Side-chain substitutions in a minibinder against an EAL domain-containing protein

The target was an EAL domain-containing protein from unclassified Clostridioides.

Target sequence: MKNKVYSLEMMWELKASINDNFQRFSLRFQPQVDTQSHKIIGVEALLRWTNQKGEAISPLEFIPILEENDMINDVGAWVLRMALRTCGDWIDYNPLFTVSVNISAVQILEETFIEDVIKIISEENFPQ

Starting binder sequence: SLFEAVKARAAEASARYAEWLVEEGHLPPDSPLLDRALVFTVEEEIDGGTSTVSLIMPKLRLR

In silico complex, binder last:
């Protein structure tokens, strides 16, 4: 009973965040460094979420809820778009600099995944 | 299997994006960047068959 009630409350808060323009979702960026040259070669975007009390909730807790309740595709699209947009000003033309994001298996298996990913990347990398 | 399905989907996505880049004229068909434009790392956890997927994308801007 307690775990079920807790999961339902968190699910409603996650849904509210998504519907409120992804409020309380954020990305942290971890630099990726080449161990030989000691140069930054890319960044990894790490998804973060805080509840309404301001508590940081582990992705290990909230991501399964997103997957089970058909919210992972919306959040995943937001992550990809925000990561590319945030890192856009860091990158002059450098084809070897990478932006890495984590994608759920549920997300990648969705019927529209490939179309959605290409659309997002093309819009962010080649804005009109 | 789930792992194999994820791997196949990832490979399809990478190939489709590379094709899109060539079709739109963003990269020539022989560009070495096509292999690195959209890269998936797919891992299978031994104890559960759970897959972790990481996407690595070089950002390309044309000036």
């Amino acid at each position: 009973m307690k775990n079920k009630v807790y999961s339902l409350e968190m699910m409603w808060e996650l849904k509210a965040s998504i519907n409120d323009n992804f409020q309380r979702f954020s990305l942290r960026f971890q630099p990726q460094v080449d161990t030989q040259s000691h140069k930054i070669i890319g960044v990894e975007a790490l998804l973060r979420w805080t509840n309404q009390k301001g508590e940081a909730i582990s992705p290990l807790e909230f991501i399964p809820i997103l997957e089970e309740n058909d919210m992972i595709n919306d959040v995943g699209a937001w992550v990809l778009r925000m990561a590319l947009r945030t890192c856009g000003d860091w990158i002059d033309y450098n084809p070897l600099f990478t932006v890495s994001v984590n994608i759920s298996a549920v997300q990648i298996l969705e019927e529209t995944f490939i179309e959605d990913v290409i659309k997002i990347i093309s819009e962010e990398n080649f804005p009109q | 299997s789930l792992f194999e399905a994820v791997k196949a989907r990832a490979a399809e996505a990478s190939a489709r994006y590379a094709e899109w880049l060539v079709e739109e004229g963003h990269l020539p068909p022989d560009s070495p960047l096509l292999d690195r434009a959209l890269v998936f790392t797919v891992e299978e956890e031994i104890d559960g068959g759970t897959s972790t997927v990481s996407l690595i994308m070089p950002k390309l801007r044309l000036r």

All structures and binding effects described here were computed, not measured.

Step 1. In the mutant with R to L at position 61, predicted binding was essentially preserved. The arginine, in the binder's tail, had only grazed target G88 and N125, and the leucine found no lasting partner. Binder L55 also slipped off target I103. The starting sequence remained the best design so far.

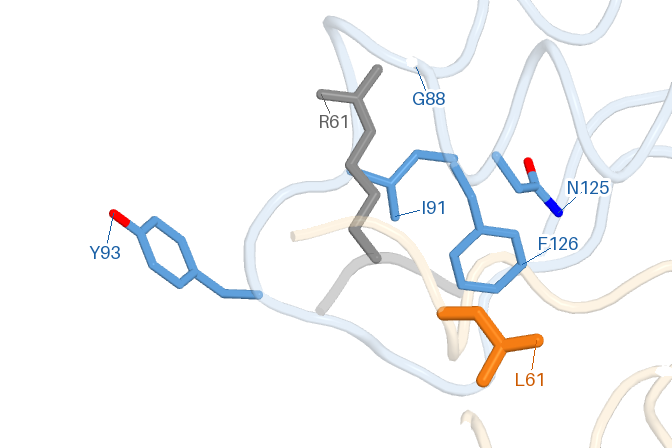
R to L at position 61 near target G88, I91 and N125, with the old side chain gray, the new one orange and target residues blue. These views use one predicted model apiece and draw its polar contacts as dashes; some don't hold up in repeat predictions, and the text doesn't count them.

Step 2. Once V to A at position 6, L to I at position 55 and K to V at position 59 were introduced, the binder was predicted to bind far more tightly. Its second strand slid two residues along the target's strand: the backbone hydrogen bonds to target I103, V101 and V99 passed from binder positions 53, 55 and 57 to 55, 57 and 59. Binder K59 had reached toward target G88, I91 and N125, whereas V59 settled against L84 and I121. Binder I55 lay against target I103, A105 and I108, while A6 in the helix gave up most of the former valine's contacts. Nonpolar, beta-branched residues may have suited the new pairing, but no substitution was isolated. All three were carried forward.

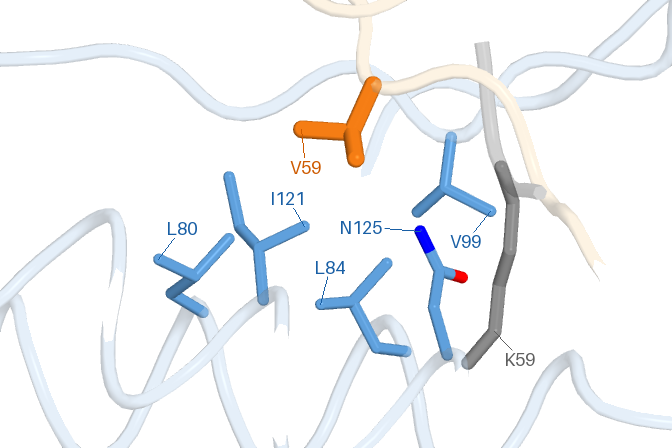
K to V at position 59 near target L84, V99 and I121, with the old binder laid onto the new pose.

Step 3. With I to P at position 55, P to R at position 58 and V to I at position 59, modelled affinity seemed about equal to that of the best design so far. Binder P55 and I59 retained their backbone bonds to target I103 and V99, and R58 touched target T98 as the proline had. The strand pairing survived, and the variant was set aside.

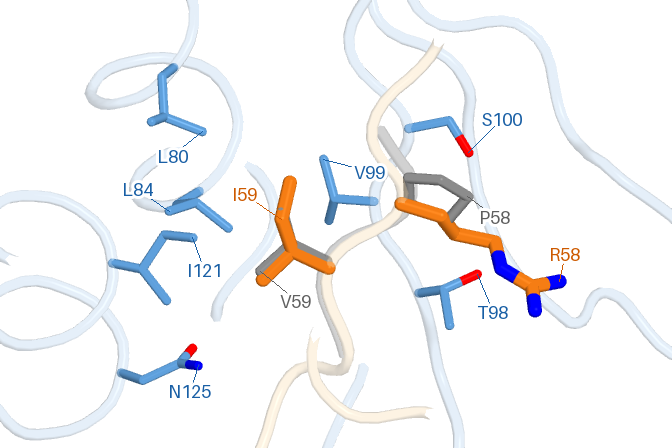
V to I at position 59 and P to R at position 58, near target L84, T98, V99 and I121.

Step 4. In the mutant with P to R at position 58 alone, predicted binding was enhanced. Both residues rested on target T98, so the contacts did not explain the gain. Proline lacks an amide hydrogen and restricts the backbone, and its removal may have eased the strand, a benefit perhaps offset by the other substitutions in step 3. This became the best design so far.

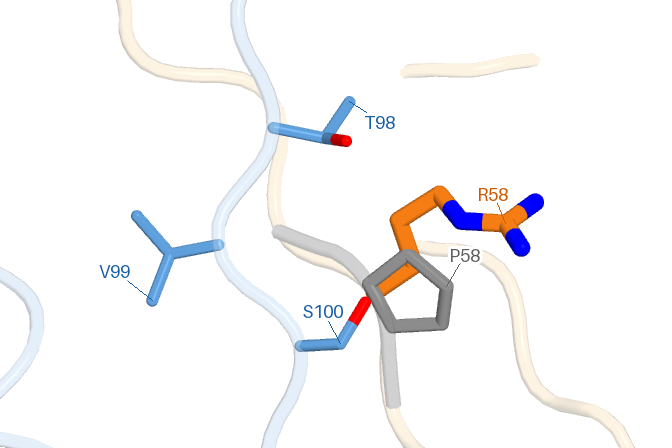
P to R at position 58 beside target T98, V99 and S100.

Step 5. Once L to D at position 38 was introduced, the binder was expected to bind far more loosely. The leucine, in the first strand, had leaned on target I121, while aspartate made no stable contact. Binder Y17 also lost its hold on target I118 and N125, and binder L62 its backbone bond to N125. A charge beside this nonpolar patch probably unsettled the surrounding interface. L38 was retained.

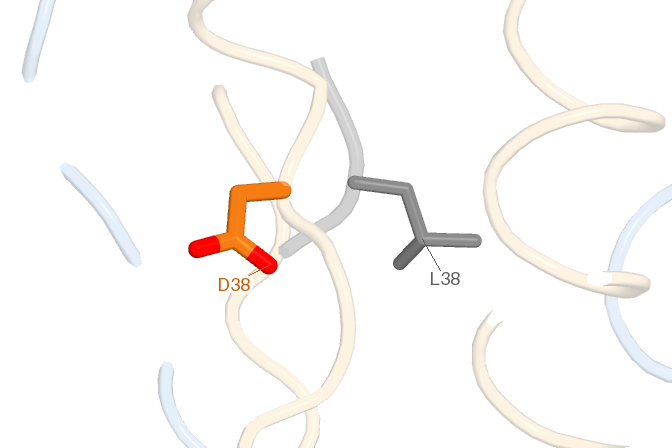
L to D at position 38, with the old binder laid onto the new pose and no target residue near enough to draw.

Step 6. With L to V at position 38, I to P at position 56 and L to V at position 62, computed affinity appeared far lower. Binder V38 still reached target I121, but V62 lost the leucine's contacts with target N125 and F126. The binder shifted, and its I55 no longer paired with target I103. Either a proline within the strand or the shorter side chains could have been responsible. None was kept.

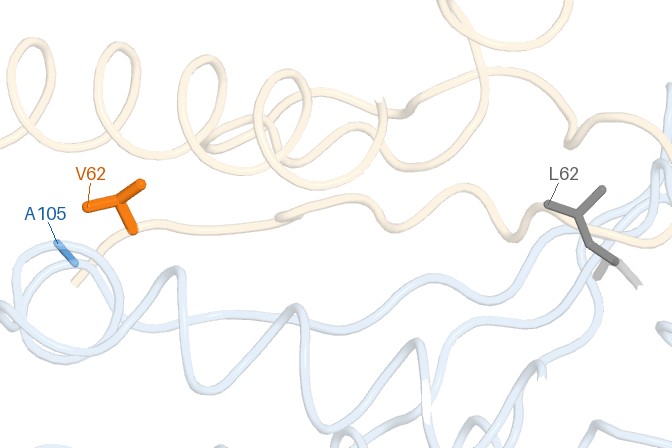
L to V at position 62, with target A105 drawn and the old binder laid onto the new pose.

Step 7. In the mutant with V to A at position 59, predicted binding was roughly preserved. Alanine gave up the packing against target L84 and I121 but kept the backbone bond to V99, suggesting that strand pairing mattered more here than side-chain bulk. Valine stayed in place.

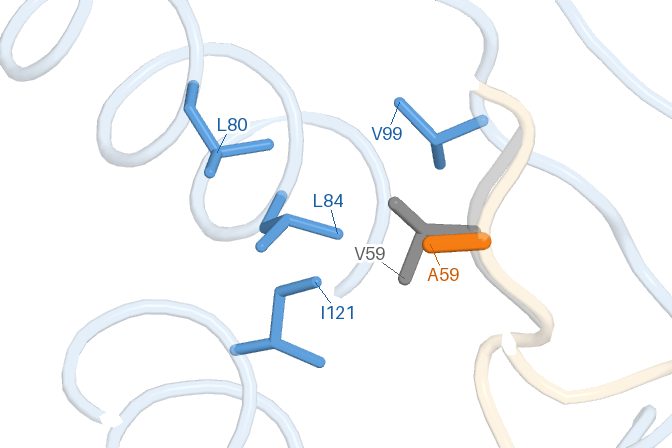
V to A at position 59 among target L80, L84, V99 and I121.

Step 8. Once R to N at position 61 was introduced, the binder was predicted to bind much as before. In the best design so far, the arginine hydrogen-bonded to target N125 and the backbones of L84 and E124. Asparagine turned to target I91 instead and kept the main-chain bond to F97. Binder L38 left target I121 at no evident cost, so that lost contact alone probably did not explain step 5. The substitution was not retained.

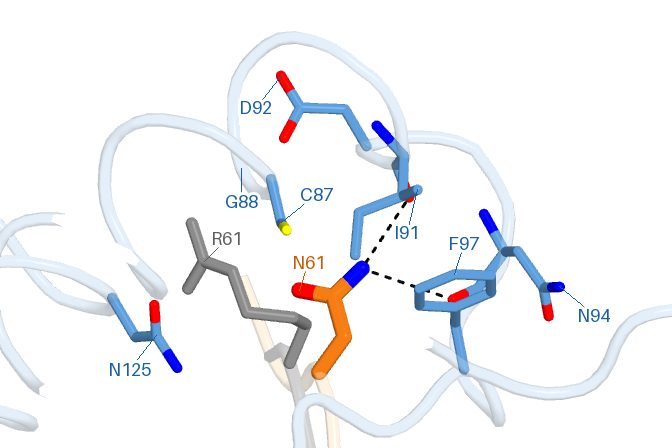
R to N at position 61 near target I91, F97 and N125.

Step 9. With H to P at position 26, V to I at position 59 and R to L at position 61, modelled affinity seemed unchanged. The binder's loop still met target F126 through P26, and I59 added target L80 to its neighbors. Binder L61 exchanged the arginine's side-chain hydrogen bonds for packing against target G88, I91 and F97, possibly an even trade. The best design so far stood.

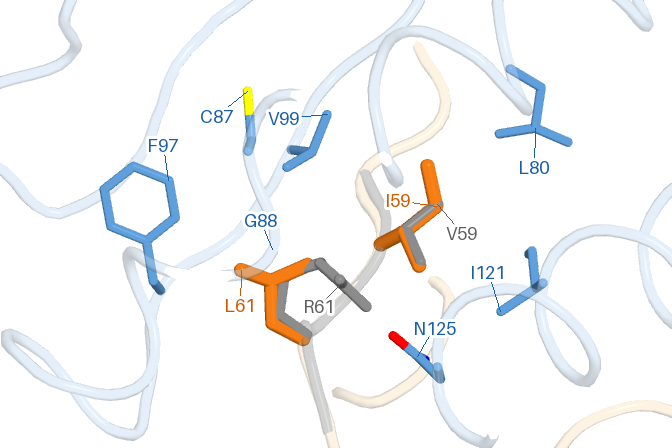
R to L at position 61 and V to I at position 59, near target L80, G88, F97 and I121.

Step 10. In the mutant with E to D at position 12, L to N at position 33 and R to W at position 58, computed binding was preserved. Binder D12 stayed on target I114, and position 33 still only brushed target L96. Tryptophan lay against target Q32 and S100 in place of T98, which suggested that position 58 did not need arginine's charge. Nothing was carried forward.

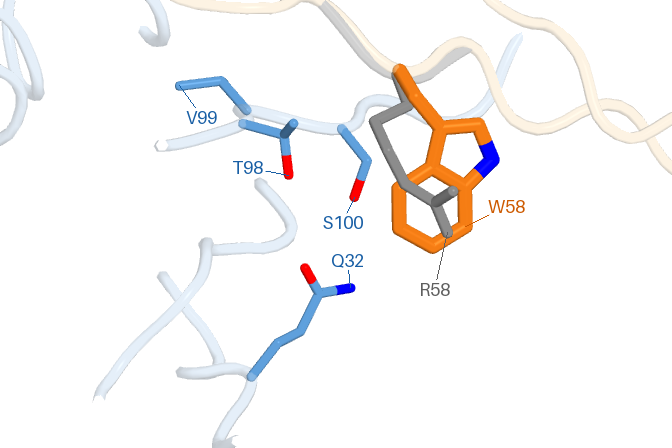
R to W at position 58 near target Q32, T98 and S100.

Step 11. Once R to K at position 9, E to D at position 12 and V to K at position 59 were introduced, the binder was predicted to bind far more loosely. The two helix residues kept their target contacts. Binder K59, however, lost the pairing with target V99 and returned toward I91 and N125, as in the starting design, while the pose moved and binder I55 lost its bond to target I103. Lysine's poor fit to the nonpolar site at target L84 and I121 was the likeliest cause, though it was not tested alone. The variant was dropped.

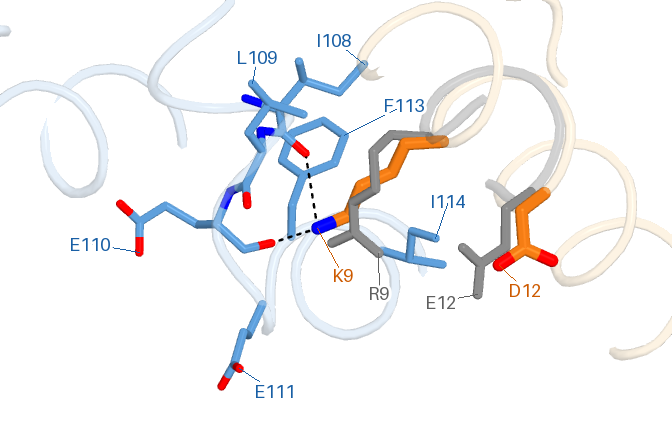
R to K at position 9 and E to D at position 12, near target I108, E110 and I114.

Step 12. With R to E at position 9, H to I at position 26 and M to L at position 57, predicted affinity appeared about the same. Binder E9 lost the hydrogen bonds to the backbone of target I108 and E110 but still touched I108, and binder I26 remained on target F126. Binder L57 stayed paired with target V101, although it no longer reached L80 or V117. The lost contacts seemed dispensable in this combination, which was not kept.

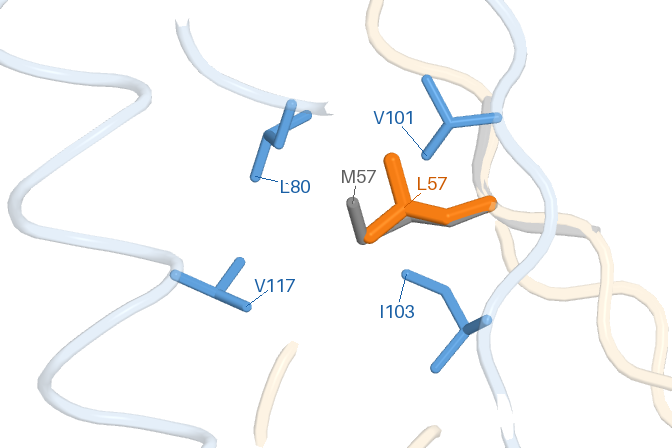
M to L at position 57 among target L80, V101, I103 and V117.

Step 13. In the mutant with R to V at position 63, modelled binding was essentially preserved. The terminal arginine had rested on target I91 and formed a salt bridge with D92, whereas valine made only glancing contact. An ion pair at a chain end may be worth little where water competes for both charges. R63 remained.

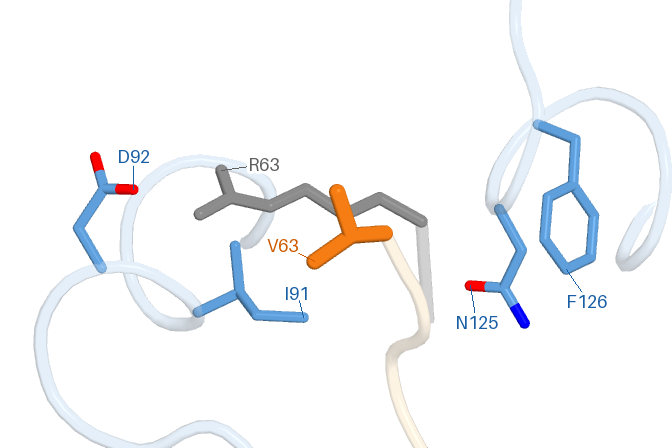
R to V at position 63 near target I91, D92, N125 and F126.

Step 14. Once R to M at position 58 was introduced, the binder was expected to bind as before. Methionine took over the contact with target T98. The similar results for arginine, tryptophan and methionine supported the inference that step 4 had gained by removing proline. R58 was kept.

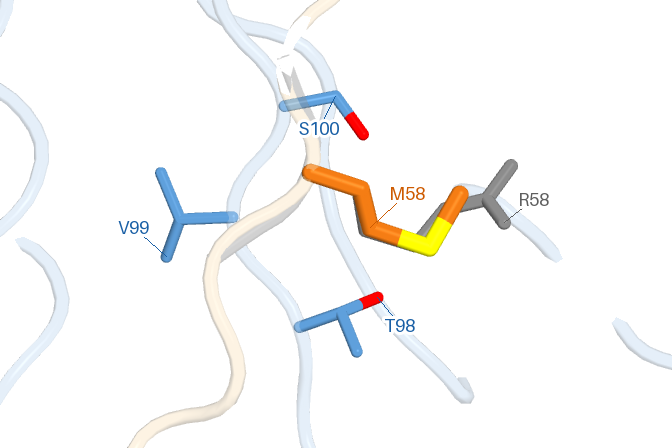
R to M at position 58 beside target T98, V99 and S100.

Step 15. With A to W at position 5, A to W at position 13 and R to L at position 63, computed affinity seemed unchanged. The helix tryptophans spread over target I108, L109, F113 and I114, and binder R16 gained a salt bridge with target E115. Meanwhile binder L2, R9 and position 63 lost contacts with target A105, I108 and D92, respectively. Gains and losses may have cancelled, and the variant was set aside.

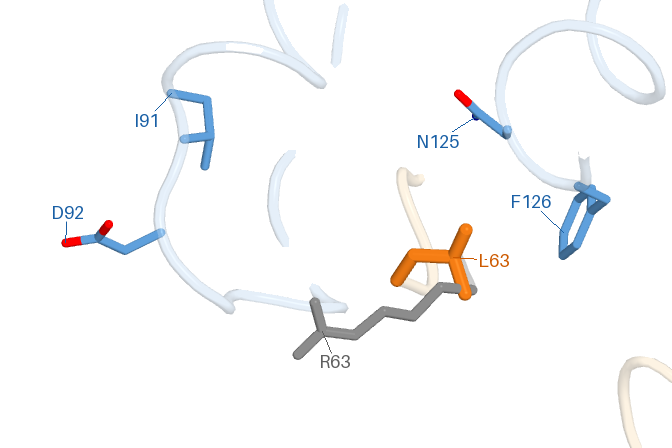
R to L at position 63 near target I91, D92, N125 and F126.

Step 16. In the mutant with R to E at position 36, L to Y at position 38 and R to A at position 61, predicted binding was greatly diminished. Binder E36, in a loop, left target L96, and A61 lost the arginine's side-chain hydrogen bonds. Binder Y38 reached target V117 as well as I121, yet binder Y17 and L60 lost their bonds to target N125. Since position 61 had tolerated other residues, the bulk at 38 or the reversed charge at 36 was the more plausible cause, though neither was isolated. All three were discarded.

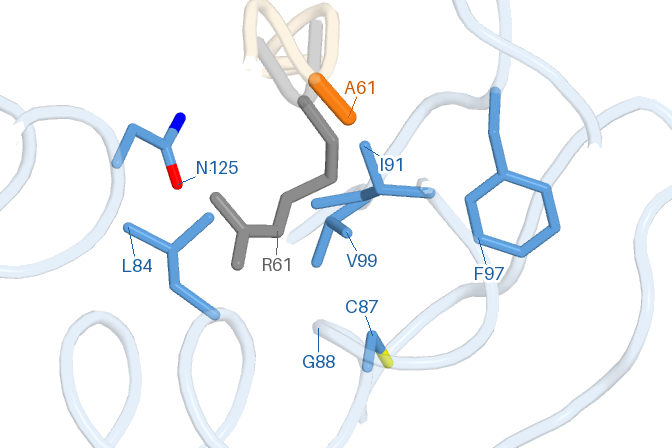
R to A at position 61 near target L84, I91, F97 and N125.

Step 17. Once R to N at position 9, R to G at position 16 and F to R at position 40 were introduced, the binder was predicted to bind far more loosely. Binder F40, in the first strand, had covered target I108 and F113, where arginine found no steady hold. Binder N9 and G16 both lost touch with target I114. Uncovering this nonpolar surface was probably costly, and glycine may also have weakened the helix, but the effects could not be separated. The variant was dropped.

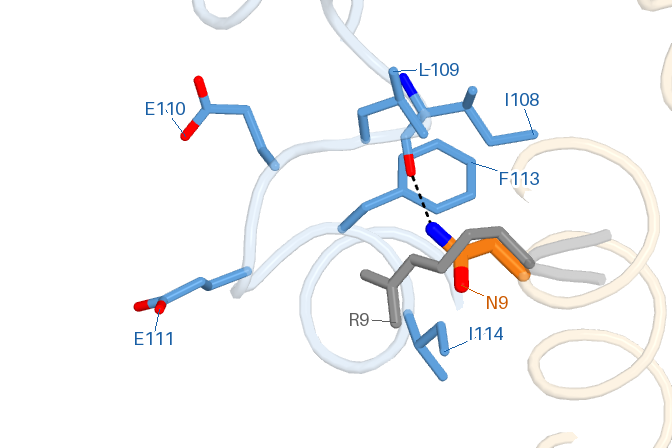
R to N at position 9 near target I108, E110, F113 and I114.

Step 18. With I to L at position 55, modelled affinity seemed to match that of the best design so far. Leucine kept the backbone bond to target I103 and the packing on I103 and I108, while binder V53 took over the contact with target A105. Isoleucine therefore appeared unnecessary for maintaining the gain of step 2, though it stayed in the design.

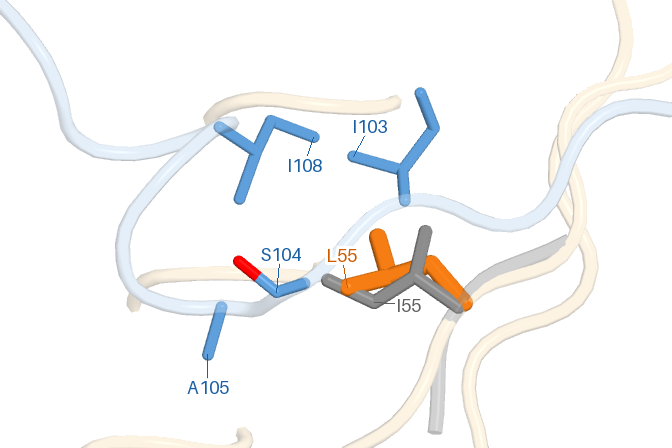
I to L at position 55 near target I103, A105 and I108.

The best design overall came from step 4 and was predicted to bind far better than the start. It carried V to A at position 6, L to I at position 55, P to R at position 58 and K to V at position 59.

Final binder sequence: SLFEAAKARAAEASARYAEWLVEEGHLPPDSPLLDRALVFTVEEEIDGGTSTVSIIMRVLRLR

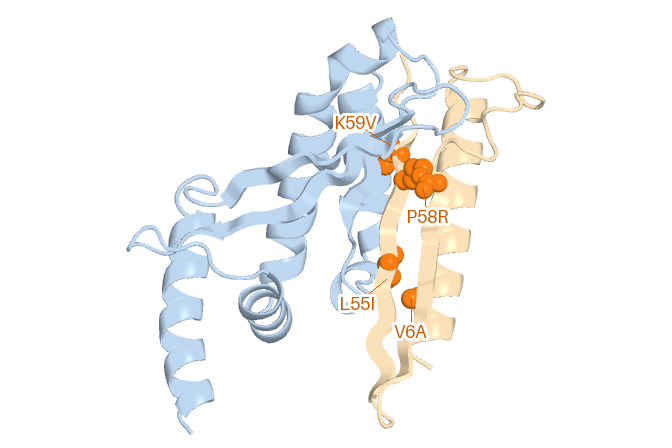
The whole final complex, with the target pale blue, the binder pale orange and the side chains that differ from the start as orange spheres.

The predictions favored a binder strand paired through positions 55, 57 and 59 with target I103, V101 and V99. Nonpolar side chains suited all three: isoleucine or leucine at 55, methionine or leucine at 57, and valine, isoleucine or alanine at 59. Position 58 accepted varied replacements for proline. Beside this strand, the favored designs kept binder L38 near target I121 and binder F40 on target I108 and F113. The binder's helix covered target I114, I118 and F126, although its Y17, W20 and L21 were never varied. Binder positions 26, 61 and 63 were permissive.

The predictions most clearly disfavored aspartate at binder position 38, and also proline at 58. On evidence from combined substitutions only, they argued against lysine at 59 and arginine at 40, and more tentatively against resizing L38, shortening L62, or placing proline at 56, glutamate at 36 or glycine at 16.